Engineer: The target is a DUF4738 domain-containing protein from Bacteroidota: MRNNTLILTLAFLFFACNSHTEKKATIIQTADNSGVTLVNKKSERFIPETKKTEKFDTIIADRKIHITIKRTDLDSYVINEYEENGNKQIDKYRDAEISLTIKRNSQILLDTIFIKKQFSKYADNGFMDIAIFHNYWFNKLDKDKIEFFGSISKPETDYAIDFYHYFDLTNRKLTFIQKPEEDEE

The starting nanobody is: EVQLVESGGGLVQPGGSLRLSCAASGFTFFSNASIHWVRRAPGKGEELVARIRGPFFDTYYADSVKGRFTISADISKNTAYLQMNSLRVEDTAVYYCARPSGPSNALRNLGALDHWGQGTLVTVSS

Predicted structure:
């Protein structure tokens, strides 16, 4: 398959004149580039385009534990801007809420919802304006503690609050430990 | 046992496209799963190209490939993909998929990647 597709965004602006040589010859001349430079036009999209809810179930059968985690996209979002070939791109990353339900023998031990703002005290000022609640999952059961890992992160970077939650089956308490930043060592 | 098997490399002309696959076994994207694409060009060190982390996928791309490459995953096939478009001669490299043993958000520490595939050669040449 040949790659002959151009980005066919019909960008019409006040730059109706053209030049396909290093300079040239019609009205509004300007500088001098032979290629017609595309006018810098924003392209905006949501990620994901439509809101969704995703569910993840973990069953620990020998302990009769059922863990359900749901991630539900919100209307709120953060913006990531970048340029590609002189064209600005604006990606709007939807934030999410996390629902956690823990059952044992069909009895609910925990049923709760997390949103990123509950974690603001662990972040620098302004971080929550650029980060989303990206991930939350079951990591392991160690004795009577269920370990979860969560991440609130600036999209497409490693700038994040990463954390563990521990749910203690003996007293039904959920505790929080922020994961330190990783070193090369 | 964690195993990673890459496929889809080959010879392609500049401007062309290739799709790499990384088939995984011994873990699932439902639990503590990330896949990293790392490349090694002739005479150069390792470069993190892209990463996808499940179960609610997030992605990272190196600046050198952003806008041209897309990482994705299919949970039902336990497979990650790297779609490479608008390929350039400097994209020539052996491409590896790799993963860490545990949760990691560090993108600059390739030493934390404990499991590596065999690599697949991508050659971009006229």
């Amino acid at each position: 398959m040949r790659n002959n597709t151009l980005i066919l965004t019909l960008a019409f602006l006040f730059f109706a004149c053209n030049s396909h040589t290093e300079k040239k010859a019609t009205i509004i001349q300007t500088a001098d580039n032979s290629g017609v430079t595309l006018v810098n036009k924003k392209s905006e999209r949501f990620i994901p385009e439509t809101k969704k809810t995703e569910k993840f179930d973990t069953i620990i059968a020998d302990r009769k534990i059922h863990i359900t985690i749901k991630r539900t996209d919100l209307d709120s979002y953060v913006i990531n801007e970048y340029e590609e070939n002189g064209n600005k791109q604006i990606d709007k990353y939807r934030d999410a809420e996390i629902s956690l339900t823990i059952k044992r023998n069909s009895q609910i031990l925990l049923d709760t919802i997390f949103i990123k703002k509950q974690f603001s005290k662990y972040a620098d000022n302004g971080f929550m304006d650029i980060a989303i609640f990206h991930n939350y999952w079951f990591n392991k059961l160690d004795k009577d503690k269920i370990e979860f890992f969560g991440s609130i992160s600036k999209p497409e970077t490693d700038y994040a609050i990463d954390f563990y939650h521990y749910f203690d089956l003996t007293n039904r308490k959920l505790t929080f430990i922020q994961k330190p930043e990783e070193d090369e060592e | 046992e964690v195993q990673l098997v890459e496929s889809g490399g080959g010879l392609v002309q500049p401007g062309g496209s290739l799709r790499l696959s990384c088939a995984a076994s011994g873990f699932t994207f439902f639990s503590n799963a990330s896949i990293h694409w790392v490349r090694r060009a002739p005479g150069k060190g390792e470069e993190l190209v892209a990463r996808i982390r499940g179960p609610f996928f997030d992605t990272y791309y190196a600046d050198s490939v952003k806008g041209r490459f897309t990482i994705s995953a299919d949970i039902s096939k336990n497979t990650a993909y790297l779609q490479m478009n608008s390929l350039r001669v400097e994209d020539t490299a052996v491409y590896y998929c790799a993963r860490p043993s545990g949760p990691s958000n560090a993108l600059r520490n390739l030493g934390a990647l404990d499991h590596w595939g065999q690599g697949t050669l991508v050659t971009v040449s006229s």

Analyst: All structures and binding effects here are computed predictions, with no experimental measurements behind them.

Engineer: The first round is F30P, in CDR1, where Phe30 only grazes target Phe56. Is the variant a stronger or weaker binder than the starting design?

Analyst: Stronger, by prediction, so it becomes the template for further mutations. Pro30 makes no steady contact, but the pose shifts: binder Asn105 and Arg108 gain hydrogen bonds, while binder Phe56 loses one to target Asn135. Proline may help indirectly by restricting the loop's shape.

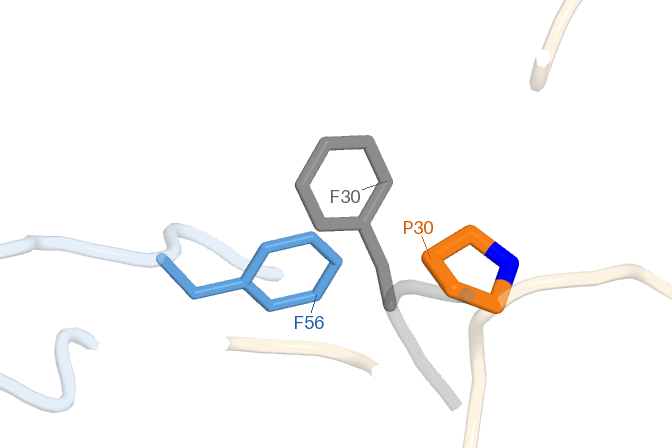
F30P beside target Phe56, with the old side chain gray, the new one orange and target residues blue. Dashes in these pictures mark polar contacts in a single prediction; a bond that most other predictions lack is treated as absent in the text.

Engineer: Next are R53K, D58N and R108Q. In CDR2, Arg53 packs against and hydrogen-bonds to target His134, and Asp58 brushes His134 and Asn135. In CDR3, Arg108 bonds to target Glu156 and Asp158. Does this variant bind less well than the template?

Analyst: Yes, it is predicted to bind far less well. No reliable pose emerges, so contacts cannot explain the drop or single out a mutation.

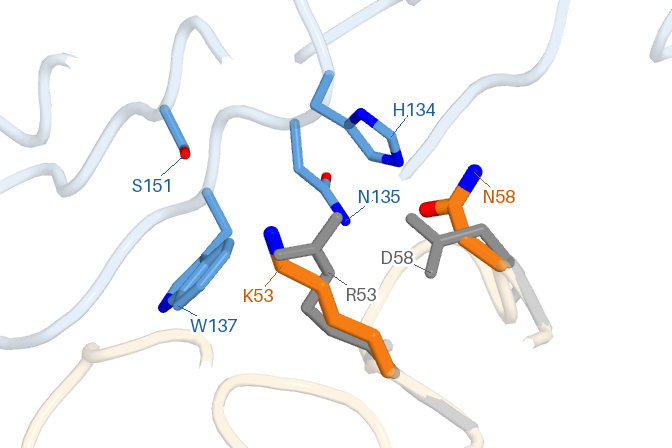
D58N and R53K laid onto the template's pose, near target His134, Asn135, Trp137 and Ser151.

Engineer: Now P55A, D58N and S104G. In CDR2, Pro55 rests on target Phe56 and Trp137, and Asp58 skims His134 and Asn135. CDR3's Ser104 hydrogen-bonds to target Glu182. What is the expected effect?

Analyst: They are expected to diminish binding. In a shifted pose, Ala55 keeps its packing and bonds to target Asn135, and Asn58 leans on target His134, but Gly104 has no lasting contact. Losing the serine hydroxyl may matter, though it is not tested alone.

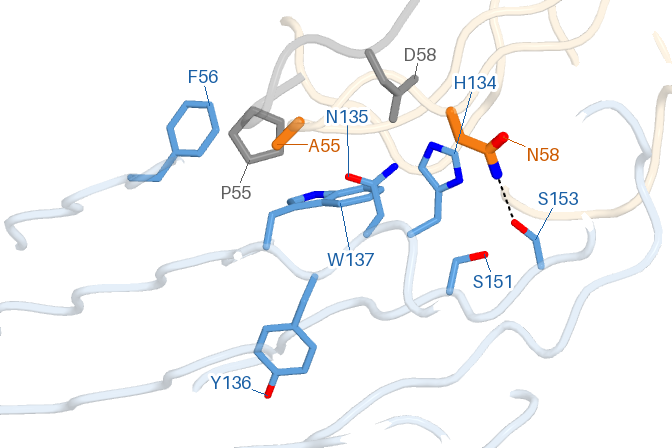
P55A and D58N among target residues including Phe56, His134, Asn135 and Trp137.

Engineer: Take S31N, F57S and N109L, one in each CDR. Ser31 grazes target Phe138, and Phe57 has no steady partner. Asn109 hydrogen-bonds to target Asp158 and Asp183 and lies against Glu184. Tighter, looser or the same?

Analyst: Tighter, as modelled, and all three enter the template. Asn31's backbone bonds to target Trp137, while Ser57 and Leu109 touch the target only lightly. The pose shifts, and binder Arg53 trades its bond to target His134 for contacts with Asn135, Phe149 and Ser151. That reseating may explain the gain, but no single mutation can be credited.

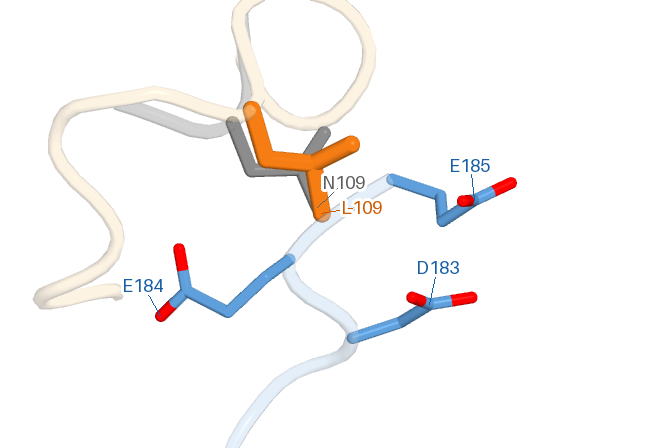
N109L near target Asp183, Glu184 and Glu185, with the earlier binder laid onto the new pose.

Engineer: Then come G54S, N105R and R108K. CDR2's Gly54 brushes target Asn135 and Trp137. In CDR3, Asn105 hydrogen-bonds to target Asp158 and Glu182, and Arg108 now skims Glu184. Do these compromise binding?

Analyst: Yes, severely, in the prediction. Without a trustworthy pose, the cause stays open.

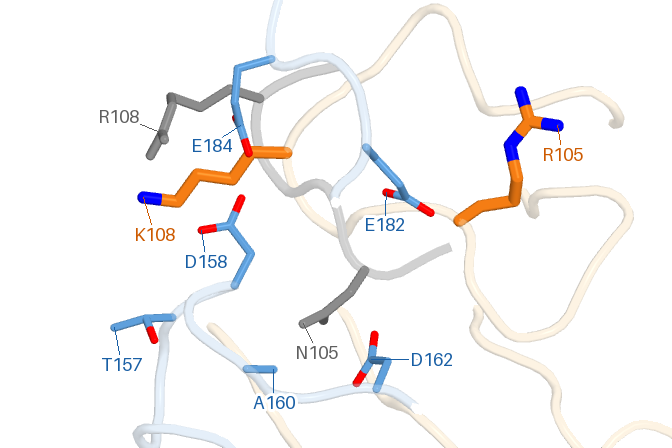
N105R and R108K laid onto the template's pose, near target Asp158, Asp162, Glu182 and Glu184.

Engineer: A106G alters CDR3, where Ala106 sits against target Glu182 and bonds to it through its own backbone. Stronger or weaker than the template?

Analyst: Predicted to be weaker. Gly106 holds no steady contact, the pose moves, and binder Ser104 and Asn105 lose bonds to target Glu182 and Asp158, respectively. Glycine's flexibility probably unsettles this stretch.

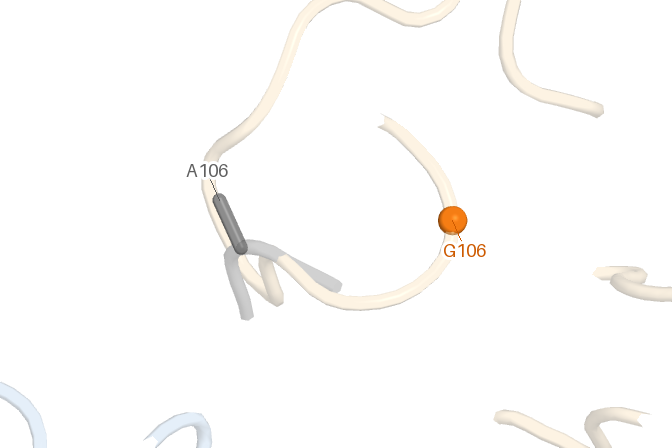
A106G, with the earlier binder laid onto the new pose and no target residue close enough to draw.

Engineer: A106S replaces the same alanine against target Glu182. Does this variant bind less well?

Analyst: No, it is predicted to bind better and becomes the template. Ser106 keeps the backbone bond, though not the packing. Binder framework Lys66 gains a salt bridge to target Glu156, and binder Pro103 meets target Lys179. Serine may restrain the backbone as alanine does while better suiting the acidic surroundings, although no hydroxyl bond to the target appears.

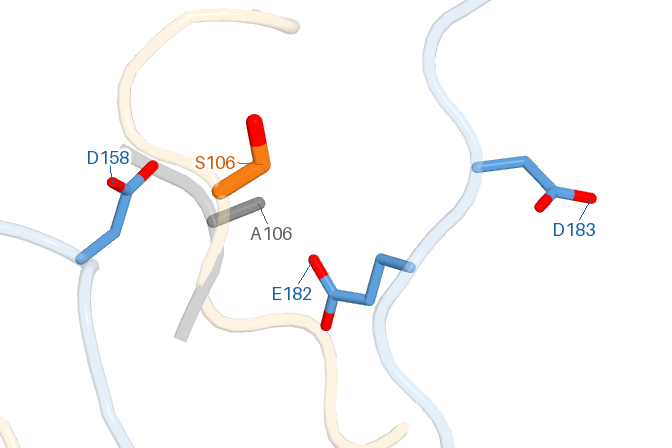
A106S with target Asp158, Glu182 and Asp183.

Engineer: What effect is expected from N105P? Asn105 lies against target Asp158 and bonds to that residue's backbone, while its own backbone bonds to target Glu182.

Analyst: It is expected to diminish binding greatly. Pro105 merely grazes target Glu182. Proline has neither a side-chain amide nor a backbone NH, which probably costs both links.

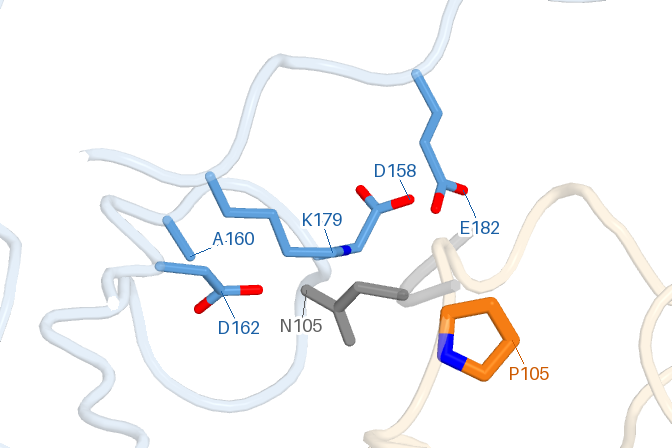
N105P with target Asp158, Ala160, Asp162, Lys179 and Glu182.

Engineer: And the verdict on N105S, at that same link between target Asp158 and Glu182: tighter, looser or the same?

Analyst: Looser, as computed. Ser105 hydrogen-bonds to target Asp162 instead. It is probably too short to reproduce asparagine's contacts, with the new bond compensating only partly.

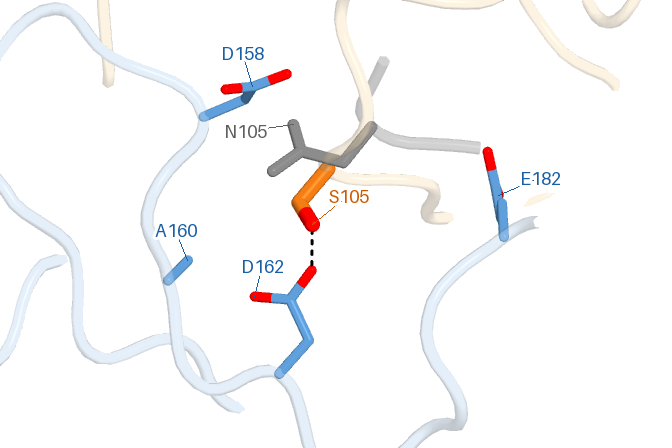
N105S with target Asp158, Ala160, Asp162 and Glu182.

Engineer: Consider F56V, N105Y and L107K. The binder's Phe56, in CDR2, nestles among target Glu54, Phe56, Ile69, Arg71 and Asn135. In CDR3, Asn105 links target Asp158 and Glu182, and Leu107 covers target Thr157 and Asp158. Is binding compromised?

Analyst: Yes, predicted binding falls sharply. Val56 retains only target Phe56. In a shifted pose, Tyr105 and Lys107 move to a patch around target Asp124 and Tyr159. An underfilled pocket and a displaced CDR3 could both contribute.

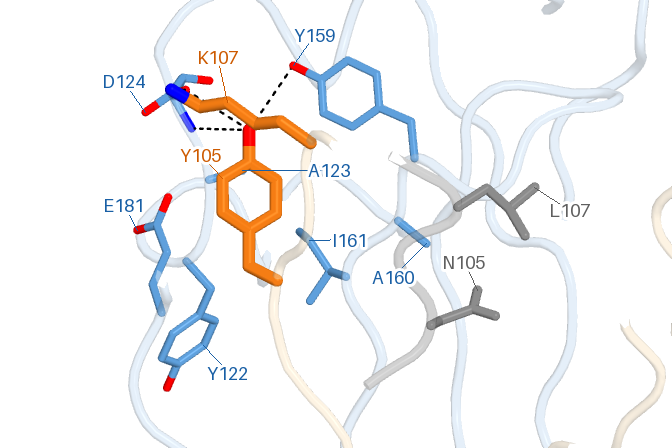
N105Y and L107K near target Ala123, Asp124, Tyr159 and Ile161, with the earlier binder laid onto the new pose.

Engineer: Now L107P. Besides covering target Thr157 and Asp158, Leu107 bonds to Asp158 through its own backbone. Stronger or weaker?

Analyst: Much weaker, by prediction. Pro107 still touches target Asp158 but loses that bond and the Thr157 packing, and binder Asn105 also loses its bond to Asp158. Proline's rigid ring and missing NH are plausible causes.

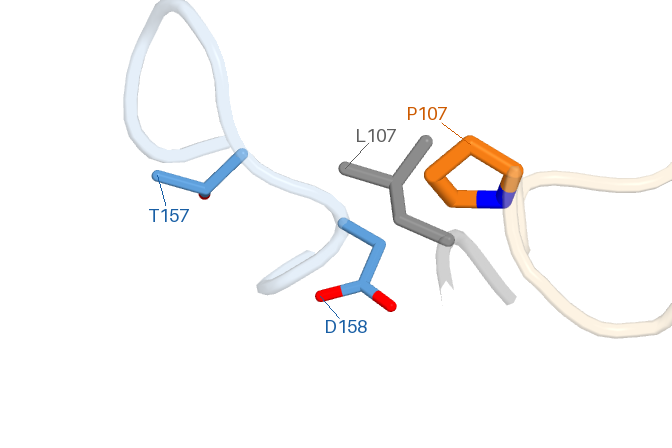
L107P with target Thr157 and Asp158.

Engineer: With R53N, does the variant bind less well? Arg53 now forms a salt bridge with target Asp162, rests on Phe149 and makes a backbone bond to Asn135.

Analyst: Yes, far less well in the model. Asn53 keeps the backbone bond and meets target Trp137 as the pose shifts. Short and neutral, it loses the salt bridge and the Phe149 packing, which likely explains the drop.

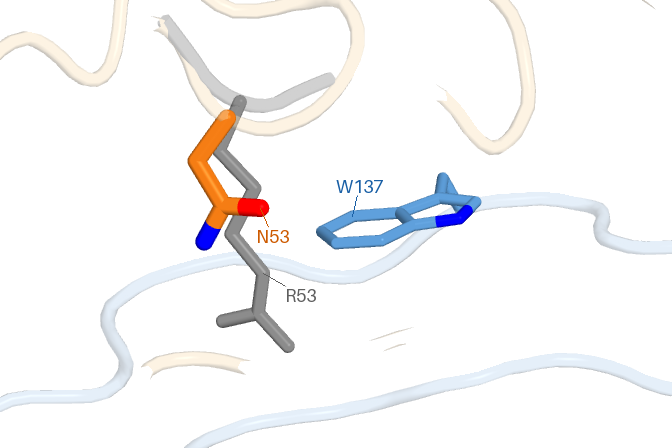
R53N beside target Trp137, with the earlier binder laid onto the new pose.

Engineer: N105G removes the side chain that holds target Asp158. What is the expected effect?

Analyst: Greatly diminished binding is expected. Gly105 has no stable contact, so even the backbone bond to target Glu182 goes. The asparagine side chain may help hold that backbone in place.

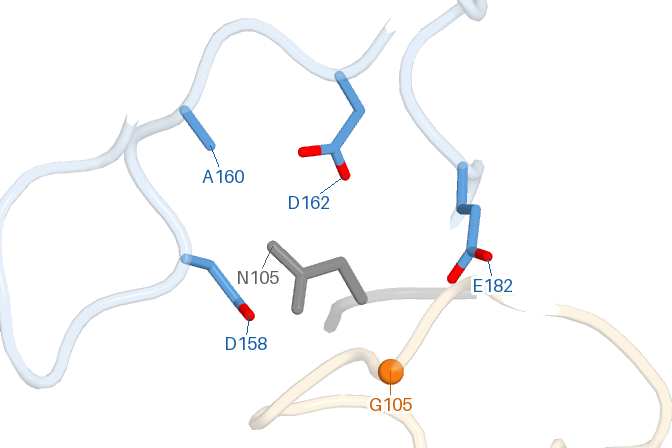
N105G with target Asp158, Ala160, Asp162 and Glu182.

Engineer: Next are S57V, S104A and L109V. Ser57 brushes target His134 and Asn135, Ser104 hydrogen-bonds to target Glu182, and Leu109 skims target Asp183. Tighter, looser or the same?

Analyst: Far looser, as predicted. Val57 makes only faint contact, Val109 settles against target Glu184, and Ala104 loses the Glu182 bond. Binder Lys66 also loses its salt bridge. The missing Ser104 hydroxyl is again a suspect, but the mutations cannot be separated.

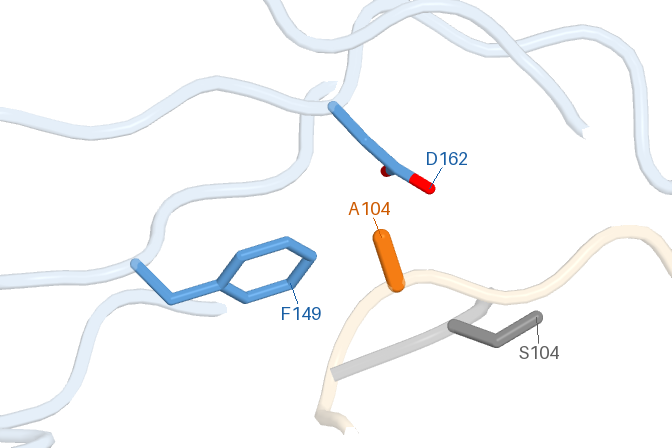
S104A near target Phe149 and Asp162, with the earlier binder laid onto the new pose.

Engineer: R53Q replaces the arginine that contacts target Asn135, Phe149 and Asp162. Does it compromise binding?

Analyst: Yes, the predicted loss is large. There is no dependable pose to inspect, but glutamine, like asparagine, lacks the charge that pairs with target Asp162.

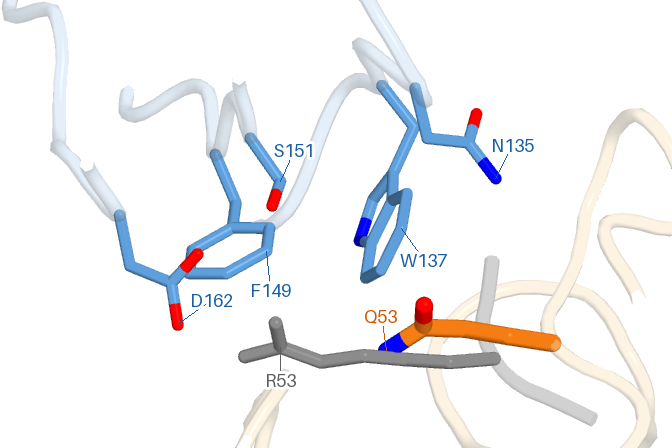
R53Q with target Asn135, Trp137, Phe149, Ser151 and Asp162.

Engineer: Which design ranks highest overall?

Analyst: The one carrying F30P, S31N, F57S, A106S and N109L. It is predicted to bind far better than the start, with moderate confidence in its interface. Its sequence is: EVQLVESGGGLVQPGGSLRLSCAASGFTFPNNASIHWVRRAPGKGEELVARIRGPFSDTYYADSVKGRFTISADISKNTAYLQMNSLRVEDTAVYYCARPSGPSNSLRLLGALDHWGQGTLVTVSS

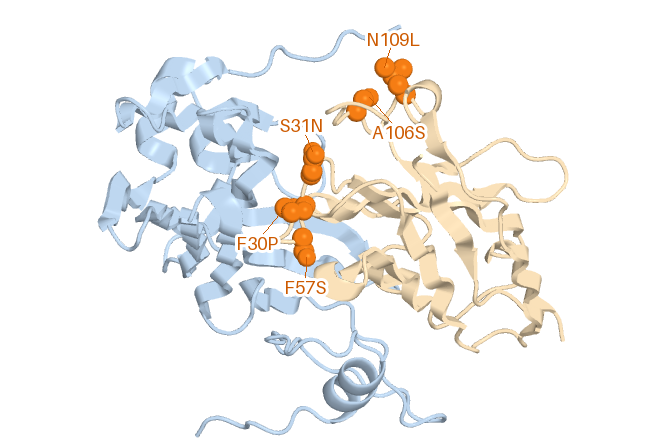
The final complex, with the target pale blue, the binder pale orange and side chains that differ from the start as orange spheres.

Engineer: What does this target want from a binder?

Analyst: In CDR2, the predictions favor arginine at 53, long enough to lie on target Phe149 and charged to pair with Asp162. The rings of binder Pro55 and Phe56 cover the strands around target Phe56, and binder Asp58 bonds to target Ser153, though none of these is varied alone. In CDR1, proline is favored at 30 and ends up against target Trp137.

In CDR3, they favor hydrogen bonds to target Asp158 and Glu182, many involving backbone atoms. That means asparagine at 105, a small residue at 106, preferably serine, leucine over proline at 107, and probably serine at 104. They disfavor neutral amides at 53, glycine at 105 or 106, and proline at 105 or 107, where the loop seems to need both a settled shape and an available backbone NH.